The target was an HNH nuclease domain-containing protein.

Target sequence: MIGRPKWGGQVAKTLTSLTLATYGRVCHLCGRPGASTADHVIPRSRGGRDALDNLRPAHLSCNQSRGDMTLDEWFASHPLPSVVDLAPSRDW

Starting antibody Fv, numbered sequentially along each chain: VH: QVQLVQSGAEVKKPGASVKVSCKAFGYTFTDYFIHWVRQAPGQGLEWVGWINPDNGNTRYAQKFQGRVTMTRDTSISTAYMELSRLRSDDTAVYYCARGSSRHLYGGLDYWGQGTMVTVSS VL: DIQMTQSPSSVSASVGDRVTIACQASQSVENLLNWYQQRPGKAPQLLIYKASNLQSGVPSRFSGSGSGTDFTLTINSLQPEDFATYYCQQDLMLSLTFGGGTKLEIK

Here is the predicted structure of the unmutated complex.
């Protein structure tokens, strides 16, 4: 617990690549394509693990704006769009 | 209209294998996960696993690890689930269902009609 | 894995009644909890996603509430077509888990 490694470096790069390859590049926080980072579903500050099951694609900007909010807190002011089969948008 | 159509019922002996197909219509097949969920007679729903049709990645429930293989053929928009070393308690209806890939939190919004697999000696 | 516990396992009710079904997760799933209806001999159908959002075409007599570990499905003014089995399912982890089901029977 004490001394938990920071999220970064090769481990974060590897898990990010795996997250994007597994789930695709639609951001789980805004519903638009172009995700380039992995966001912790349960944030690390709230005990979330660095594991594929707890990672989802996100835009860097959405990831940063979310901070350590729960998904409830985030979606209260950032609702996802309706589920629609949309053409891909360009990456950010 | 989104639709998932599964292959027909199967009767198998213990020790055999079964392969169930699930053909997708009405959407871009590679944009959404396909989940497999089974239901034994009179019982609840049990998740078997998922496949990402875009890249073929899979995840299986621990109970099925080593006995189940999920594949897909993107040219015909079809997912497959193969279960080997069948035993009588594998008797169930096997459903495919469309899951999250574009919107990860939308649940399993479209289901196939189910495929009854009966394992009896 | 996250265990989902539904209660009651069955309930008997009359047309016009209000019915409440509970679902409890072994750890927080935030609002990532879905509800399904399964009529006898049919595939399940999605009713509610993300705890409280009605799937398109679902009647407004259905509602969902809760977050964290405790969730509720409510059916107001029960109709004959509502006699079915209801399942909750957590959507937080990739290894999905369903509740054991609640069978709603006509009294």
């Amino acid at each position: 617990m004490i001394g938990r490694p920071k999220w970064g470096g090769q481990v974060a790069k590897t898990l990010t690549s795996l997250t994007l390859a597994t789930y695709g590049r639609v951001c789980h926080l805004c519903g638009r394509p172009g995700a380039s980072t992995a966001d912790h579903v349960i944030p690390r500050s709230r005990g979330g693990r660095d594991a594929l099951d707890n990672l989802r694609p996100a835009h860097l900007s959405c990831n940063q704006s979310r901070g350590d909010m729960t998904l409830d807190e985030w979606f209260a002011s950032h609702p996802l769009p309706s589920v629609v089969d949309l053409a891909p948008s360009r990456d950010w | 209209q989104v639709q998932l159509v599964q292959s027909g019922a199967e009767v198998k002996k213990p020790g055999a294998s079964v392969k169930v197909s699930c053909k997708a219509f009405g959407y871009t097949f590679t944009d959404y996960f396909i989940h497999w969920v089974r239901q034994a007679p009179g019982q609840g729903l049990e998740w078997v696993g998922w496949i990402n049709p875009d890249n073929g990645n899979t995840r299986y429930a621990q109970k099925f690890q080593g006995r189940v293989t999920m594949t897909r053929d993107t040219s015909i928009s079809t997912a497959y689930m193969e279960l080997s070393r069948l035993r009588s308690d594998d008797t169930a209806v096997y459903y495919c269902a469309r899951g999250s890939s574009r919107h990860l939190y939308g649940g399993l919004d479209y289901w196939g009609q189910g495929t009854m697999v009966t394992v009896s000696s | 894995d996250i265990q989902m516990t539904q209660s009651p396992s069955s309930v008997s009710a009359s047309v016009g009644d209000r019915v409440t079904i509970a679902c409890q997760a072994s750890q927080s799933v935030e609002n990532l909890l879905n509800w399904y209806q399964q009529r006898p001999g049919k595939a399940p159908q999605l009713l509610i996603y993300k705890a409280s959002n009605l799937q398109s075409g679902v009647p407004s007599r259905f509602s969902g509430s809760g977050s964290g570990t405790d969730f509720t499905l409510t059916i107001n003014s029960l109709q004959p077509e509502d006699f079915a089995t209801y399942y909750c399912q957590q959507d937080l982890m990739l290894s999905l888990t369903f509740g054991g089901g609640t069978k709603l029977e006509i009294k």

All structures and binding effects described here were predicted computationally, and none was measured.

## Mutant 1

VH H103R with VL L94D left computed binding essentially unchanged. VH 103 exchanged packing on target V83 for a marginal contact with Y23. The VL aspartate hydrogen-bonded to target Y23 but lost the leucine's packing on D53 and R56, and the salt bridge from VH R59 to target D53 disappeared. Gains and losses may have cancelled.

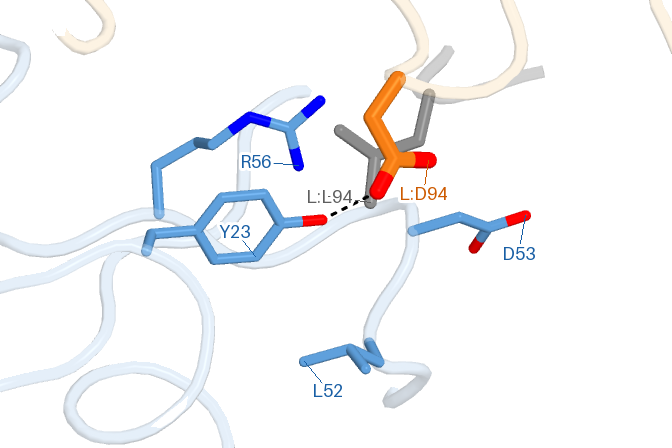
VL L94D, with the old side chain gray, the new one orange, and target Y23, D53 and R56 blue. In every panel, a dashed line is a polar contact in that particular model; a bond that most other predictions lack is treated as absent in the text.

## Mutant 2

VH N52Y with VL N31H ranked level with the parent sequence. In a shifted pose, the tyrosine lost the hydrogen bond to the target T22 backbone and only grazed nearby residues. The histidine still hydrogen-bonded to target D72 and packed against it.

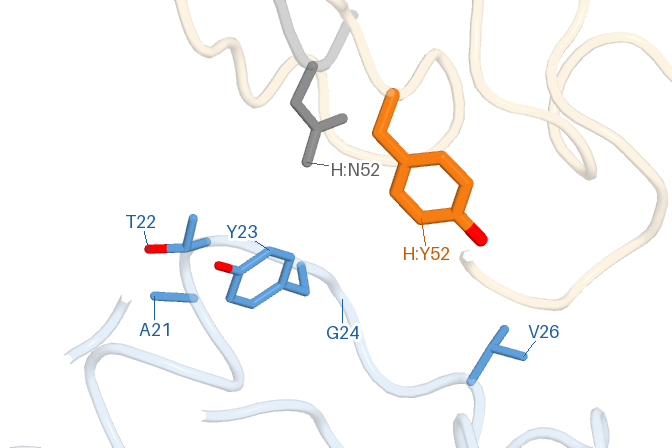
VH N52Y beside target T22, Y23, G24 and V26.

## Mutant 3

VH Y32N/R102K made no appreciable difference to the ranking. The original residues had only brushed target V83 and V26, respectively, so there was probably little to lose.

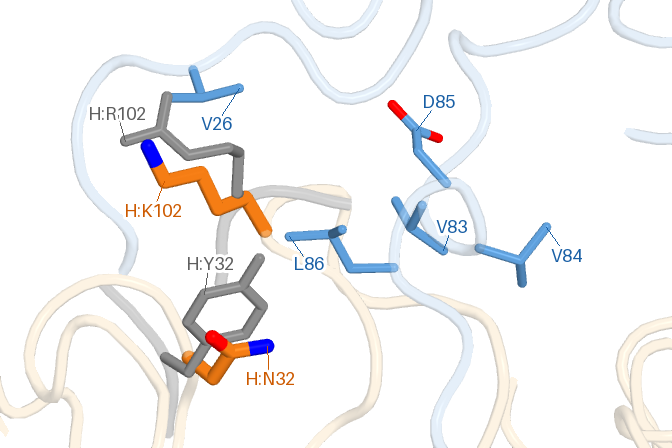
VH Y32N/R102K with target V26 and V83.

## Mutant 4

With VL K50R, computed binding went up, and this mutant became the parent sequence. The lysine had scarcely reached target L80, whereas the arginine packed against it, plausibly through its greater length and broad guanidinium group. VL E30 also gained packing on target D72, although VH Y105 lost its packing on target L71.

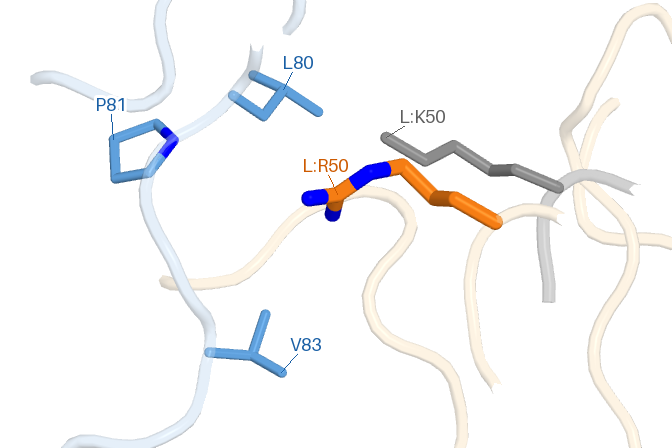
VL K50R near target L80, P81 and V83.

## Mutant 5

VL E30R sent computed binding sharply down. The glutamate had lain against target T70, L71 and D72, hydrogen-bonding to T70 and the backbone of the other two. No reliable pose emerged for the mutant, but a long, positive hydrogen-bond donor probably fitted this site poorly, despite the negative charge of target D72.

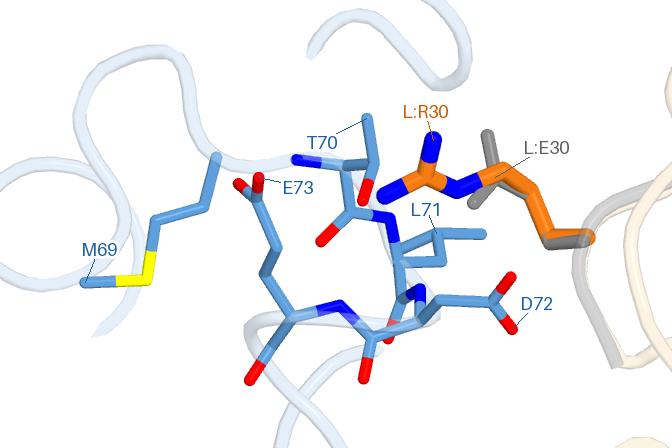
VL E30R laid onto the parent pose, beside target T70, L71 and D72.

## Mutant 6

Combining VH Y110S with VL E30T left the ranking about where it was. The serine gave up contacts with target L86 and A87, and the threonine packed on target L71 and D72 without the glutamate's hydrogen bonds. New contacts from VH H103 to target Y23 and G24 may have compensated.

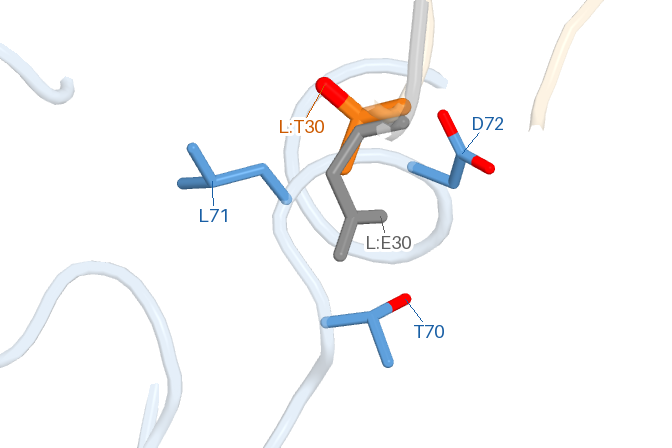
VL E30T with target T70, L71 and D72.

## Mutant 7

VH R59S/Y105K ranked far lower. It removed both the arginine that paired with target D53 and the tyrosine that hydrogen-bonded to target H28 and packed among H28, F75 and L80. Lysine seemed ill suited to that largely nonpolar patch, but the mutant's pose was uncertain and neither substitution was tested alone.

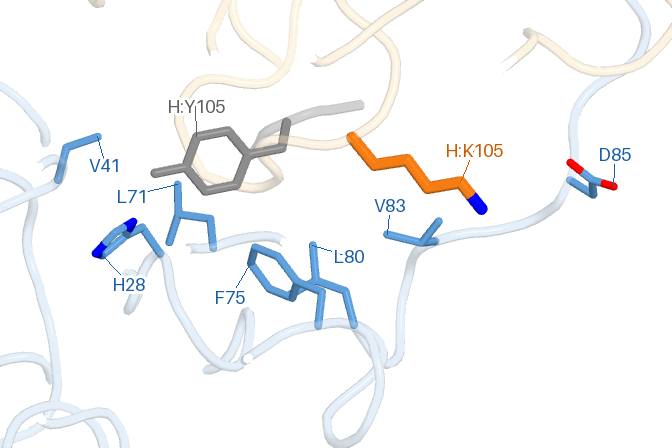
VH Y105K among target H28, F75 and L80.

## Mutant 8

Computed binding held steady with VH N55M and VL E30D. The methionine replaced a hydrogen bond to the target A21 backbone with packing, and the shorter aspartate lost the glutamate's hydrogen bonds. As the pose shifted, new bonds from VH N57 to target T22 and VL N31 to target D72 perhaps offset these losses.

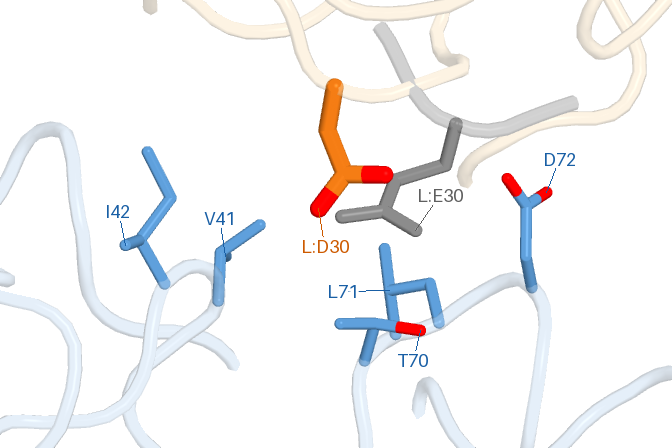
VL E30D near target T70, L71 and D72.

## Mutant 9

VH N52S ranked alongside the parent sequence. The shorter serine made no lasting target contact, suggesting that the asparagine's hydrogen bond to the target T22 backbone was dispensable, or was balanced by added packing from VL L32, M93 and L94.

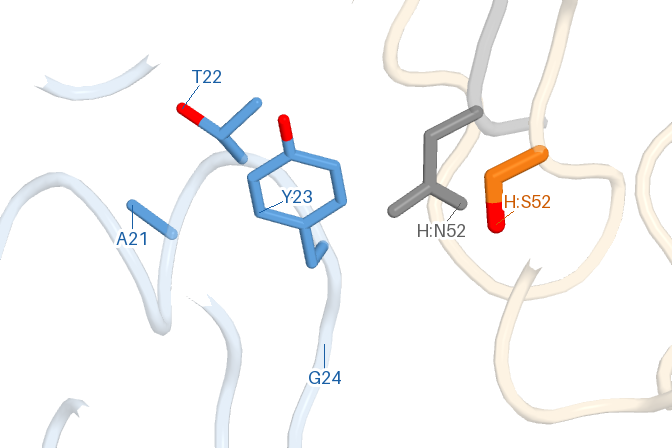
VH N52S beside target T22 and Y23.

## Mutant 10

Computed binding went down with VH N57S/Y105F. The serine preserved the contacts with target A21 and T22. The phenylalanine, lacking a hydroxyl, lost the hydrogen bond to target H28 and traded packing on F75 and L80 for V41 and R56. This pointed to VH Y105F as the likelier cause, although hydrogen bonds elsewhere were also lost.

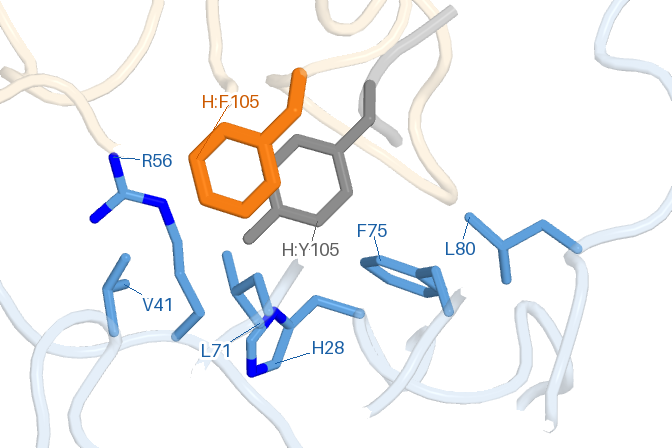
VH Y105F among target H28, V41, R56, F75 and L80.

## Mutant 11

VH R59L with VL R50Y ranked lower than the parent sequence. The replaced arginines had supplied a salt bridge to target D53 and packing on target L80, respectively. Without a dependable pose, the decline could not be assigned to either.

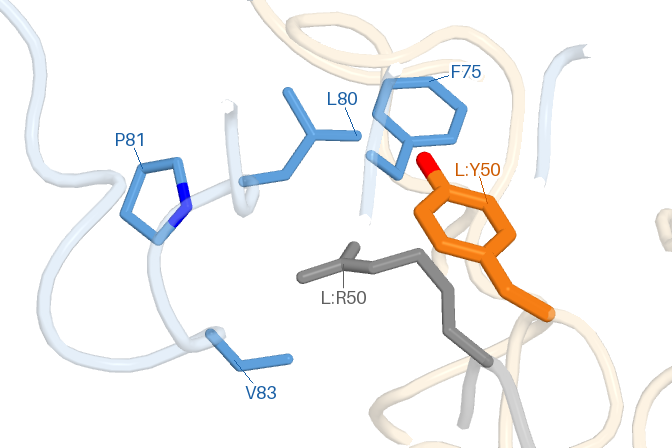
VL R50Y near target F75 and L80.

## Mutant 12

VL N31S/L32F sent computed binding up by a large margin and was carried forward. Where the leucine had only skimmed target L71 and F75, the phenylalanine packed on both, as suited an aromatic ring on a hydrophobic surface. The serine kept the backbone hydrogen bond to target D72 and added a side-chain bond. The pose shifted, bringing VH Y105 onto target L71 and taking VL R50 off target L80. Either substitution, or both, could have produced the gain.

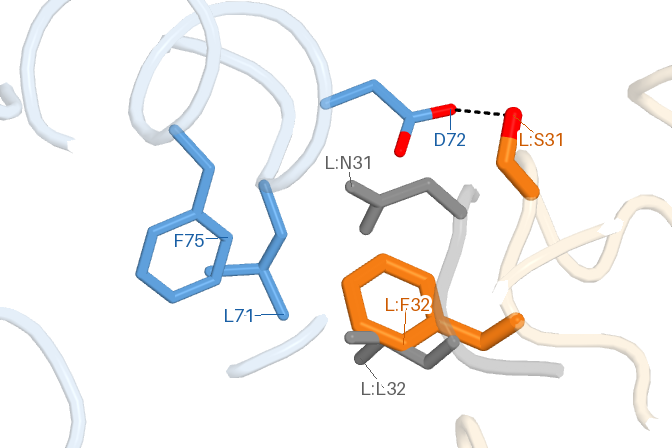
VL N31S/L32F against target L71, D72 and F75.

## Mutant 13

VH N57G with the reversion VL R50K ranked higher and became the parent sequence. The glycine lost a hydrogen bond to the target A21 backbone and most contact with T22, while the lysine lost the salt bridge that arginine had by then formed with target D72. Elsewhere, VH R59 gained packing on target T22, and framework VL Q37 reached target R90 and W92. The contacts at the substituted positions did not explain the improvement.

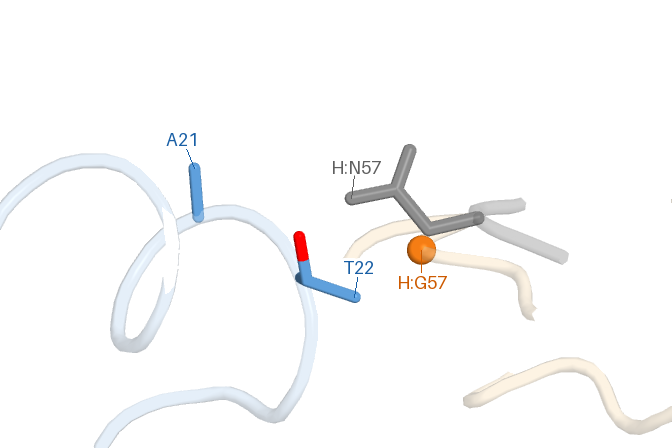
VH N57G beside target A21 and T22.

## Mutant 14

Reintroducing VL K50R had little effect on computed binding. The arginine formed a salt bridge with target D72 and packed on F75, while VL Q37 lost its contacts with target R90 and W92. Since lysine and arginine ranked alike here, the preceding gain probably came from VH N57G.

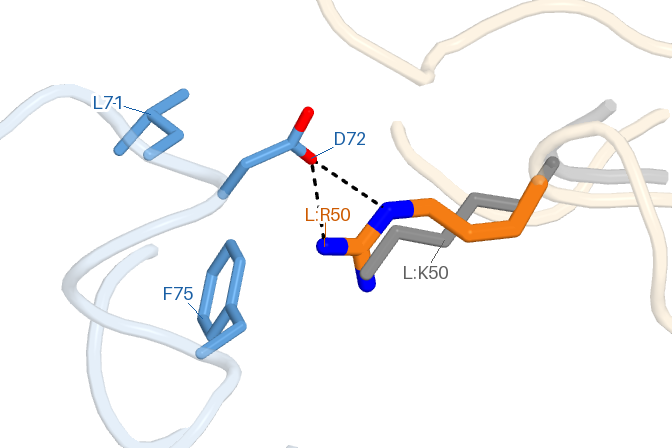
VL K50R with target L71, D72 and F75.

## Mutant 15

VH N52H/Y110F brought computed binding down. Both positions lost hydrogen bonds to the target backbone, at Y23 and A87 respectively, leaving only packing on target Y23 and S89. VH Y105 also stopped packing on target H28. Each position had tolerated other substitutions earlier, so the cost may have depended on the combination or the newer parent sequence.

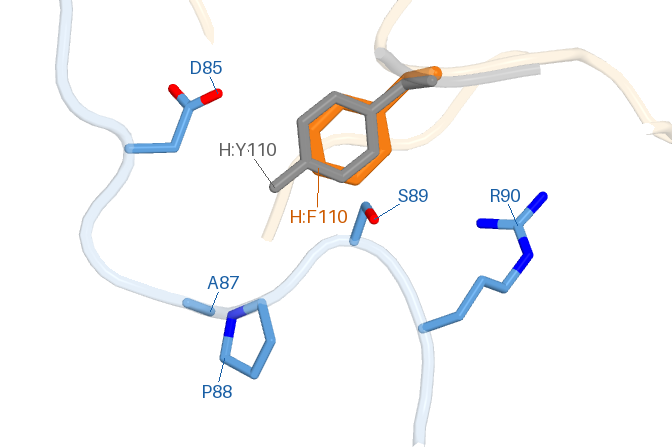
VH Y110F near target A87, P88 and S89.

## Mutant 16

VH N55T/R59K ranked about the same as the parent sequence. The threonine hydrogen-bonded to the target backbone at T22 as well as A21, and the lysine replaced packing on target T22 and L52 with a salt bridge to D53. Similar polar chemistry appeared to serve equally well.

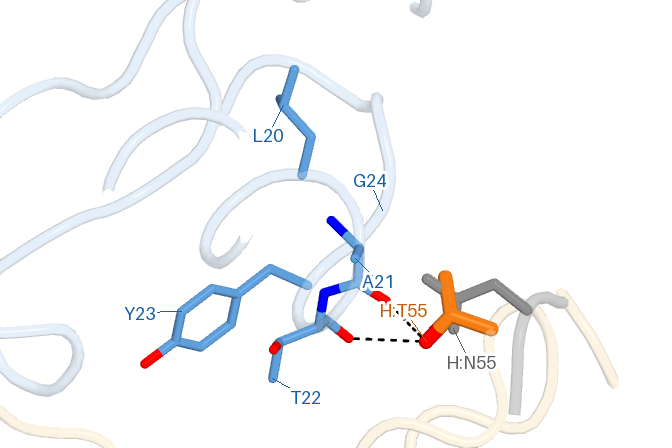
VH N55T beside target A21 and T22.

## Mutant 17

With VH W50F and VL Y49M, computed binding hardly moved. The smaller ring lost packing on target T22 but retained Y23, which apparently sufficed. Neither residue at framework position VL 49 engaged the target consistently.

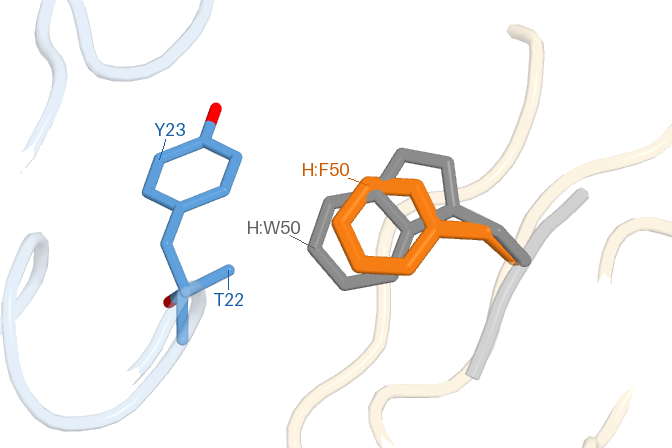
VH W50F against target T22 and Y23.

## The resulting design

Mutant 13 was the best design overall and ranked far higher than the start, from which it differed by VH N57G and VL N31S/L32F. Its interface was predicted with confidence.

Final sequence: VH: QVQLVQSGAEVKKPGASVKVSCKAFGYTFTDYFIHWVRQAPGQGLEWVGWINPDNGGTRYAQKFQGRVTMTRDTSISTAYMELSRLRSDDTAVYYCARGSSRHLYGGLDYWGQGTMVTVSS VL: DIQMTQSPSSVSASVGDRVTIACQASQSVESFLNWYQQRPGKAPQLLIYKASNLQSGVPSRFSGSGSGTDFTLTINSLQPEDFATYYCQQDLMLSLTFGGGTKLEIK

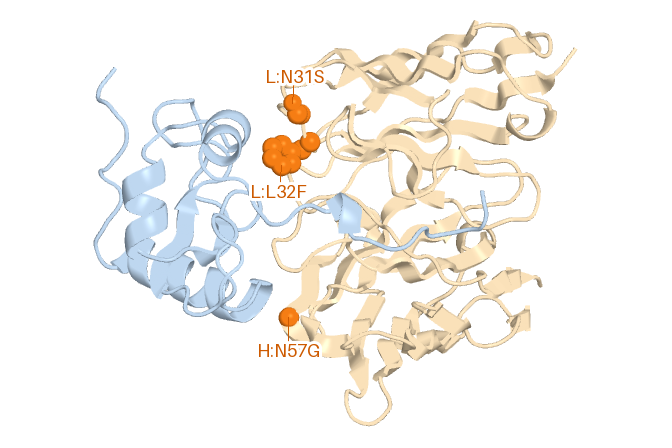
The final complex, with the target pale blue, the binder pale orange, and side chains differing from the start as orange spheres.

The predictions favored aromatic rings at VL 32 and VH 105 against target L71 and F75, with tyrosine at VH 105 to hydrogen-bond to target H28. Alongside these, they favored a small polar residue at VL 31 for target D72, and glycine at VH 57. VL E30 bonded to the backbone of target L71 and D72, although threonine and aspartate were tolerated there in paired substitutions. Aromatic VH F33 and W50 and aliphatic VL L94 covered target Y23, VL L92 and M93 packed around target V41, and the VL framework met target R90 and W92.

Either lysine or arginine served at VL 50 and VH 59 in the final background. The predictions argued most directly against arginine at VL 30. On the less certain evidence of paired substitutions, they also disfavored replacing VH Y105, removing the positive side chain at VH 59, and giving up the hydrogen bonds of VH N52 and Y110 together.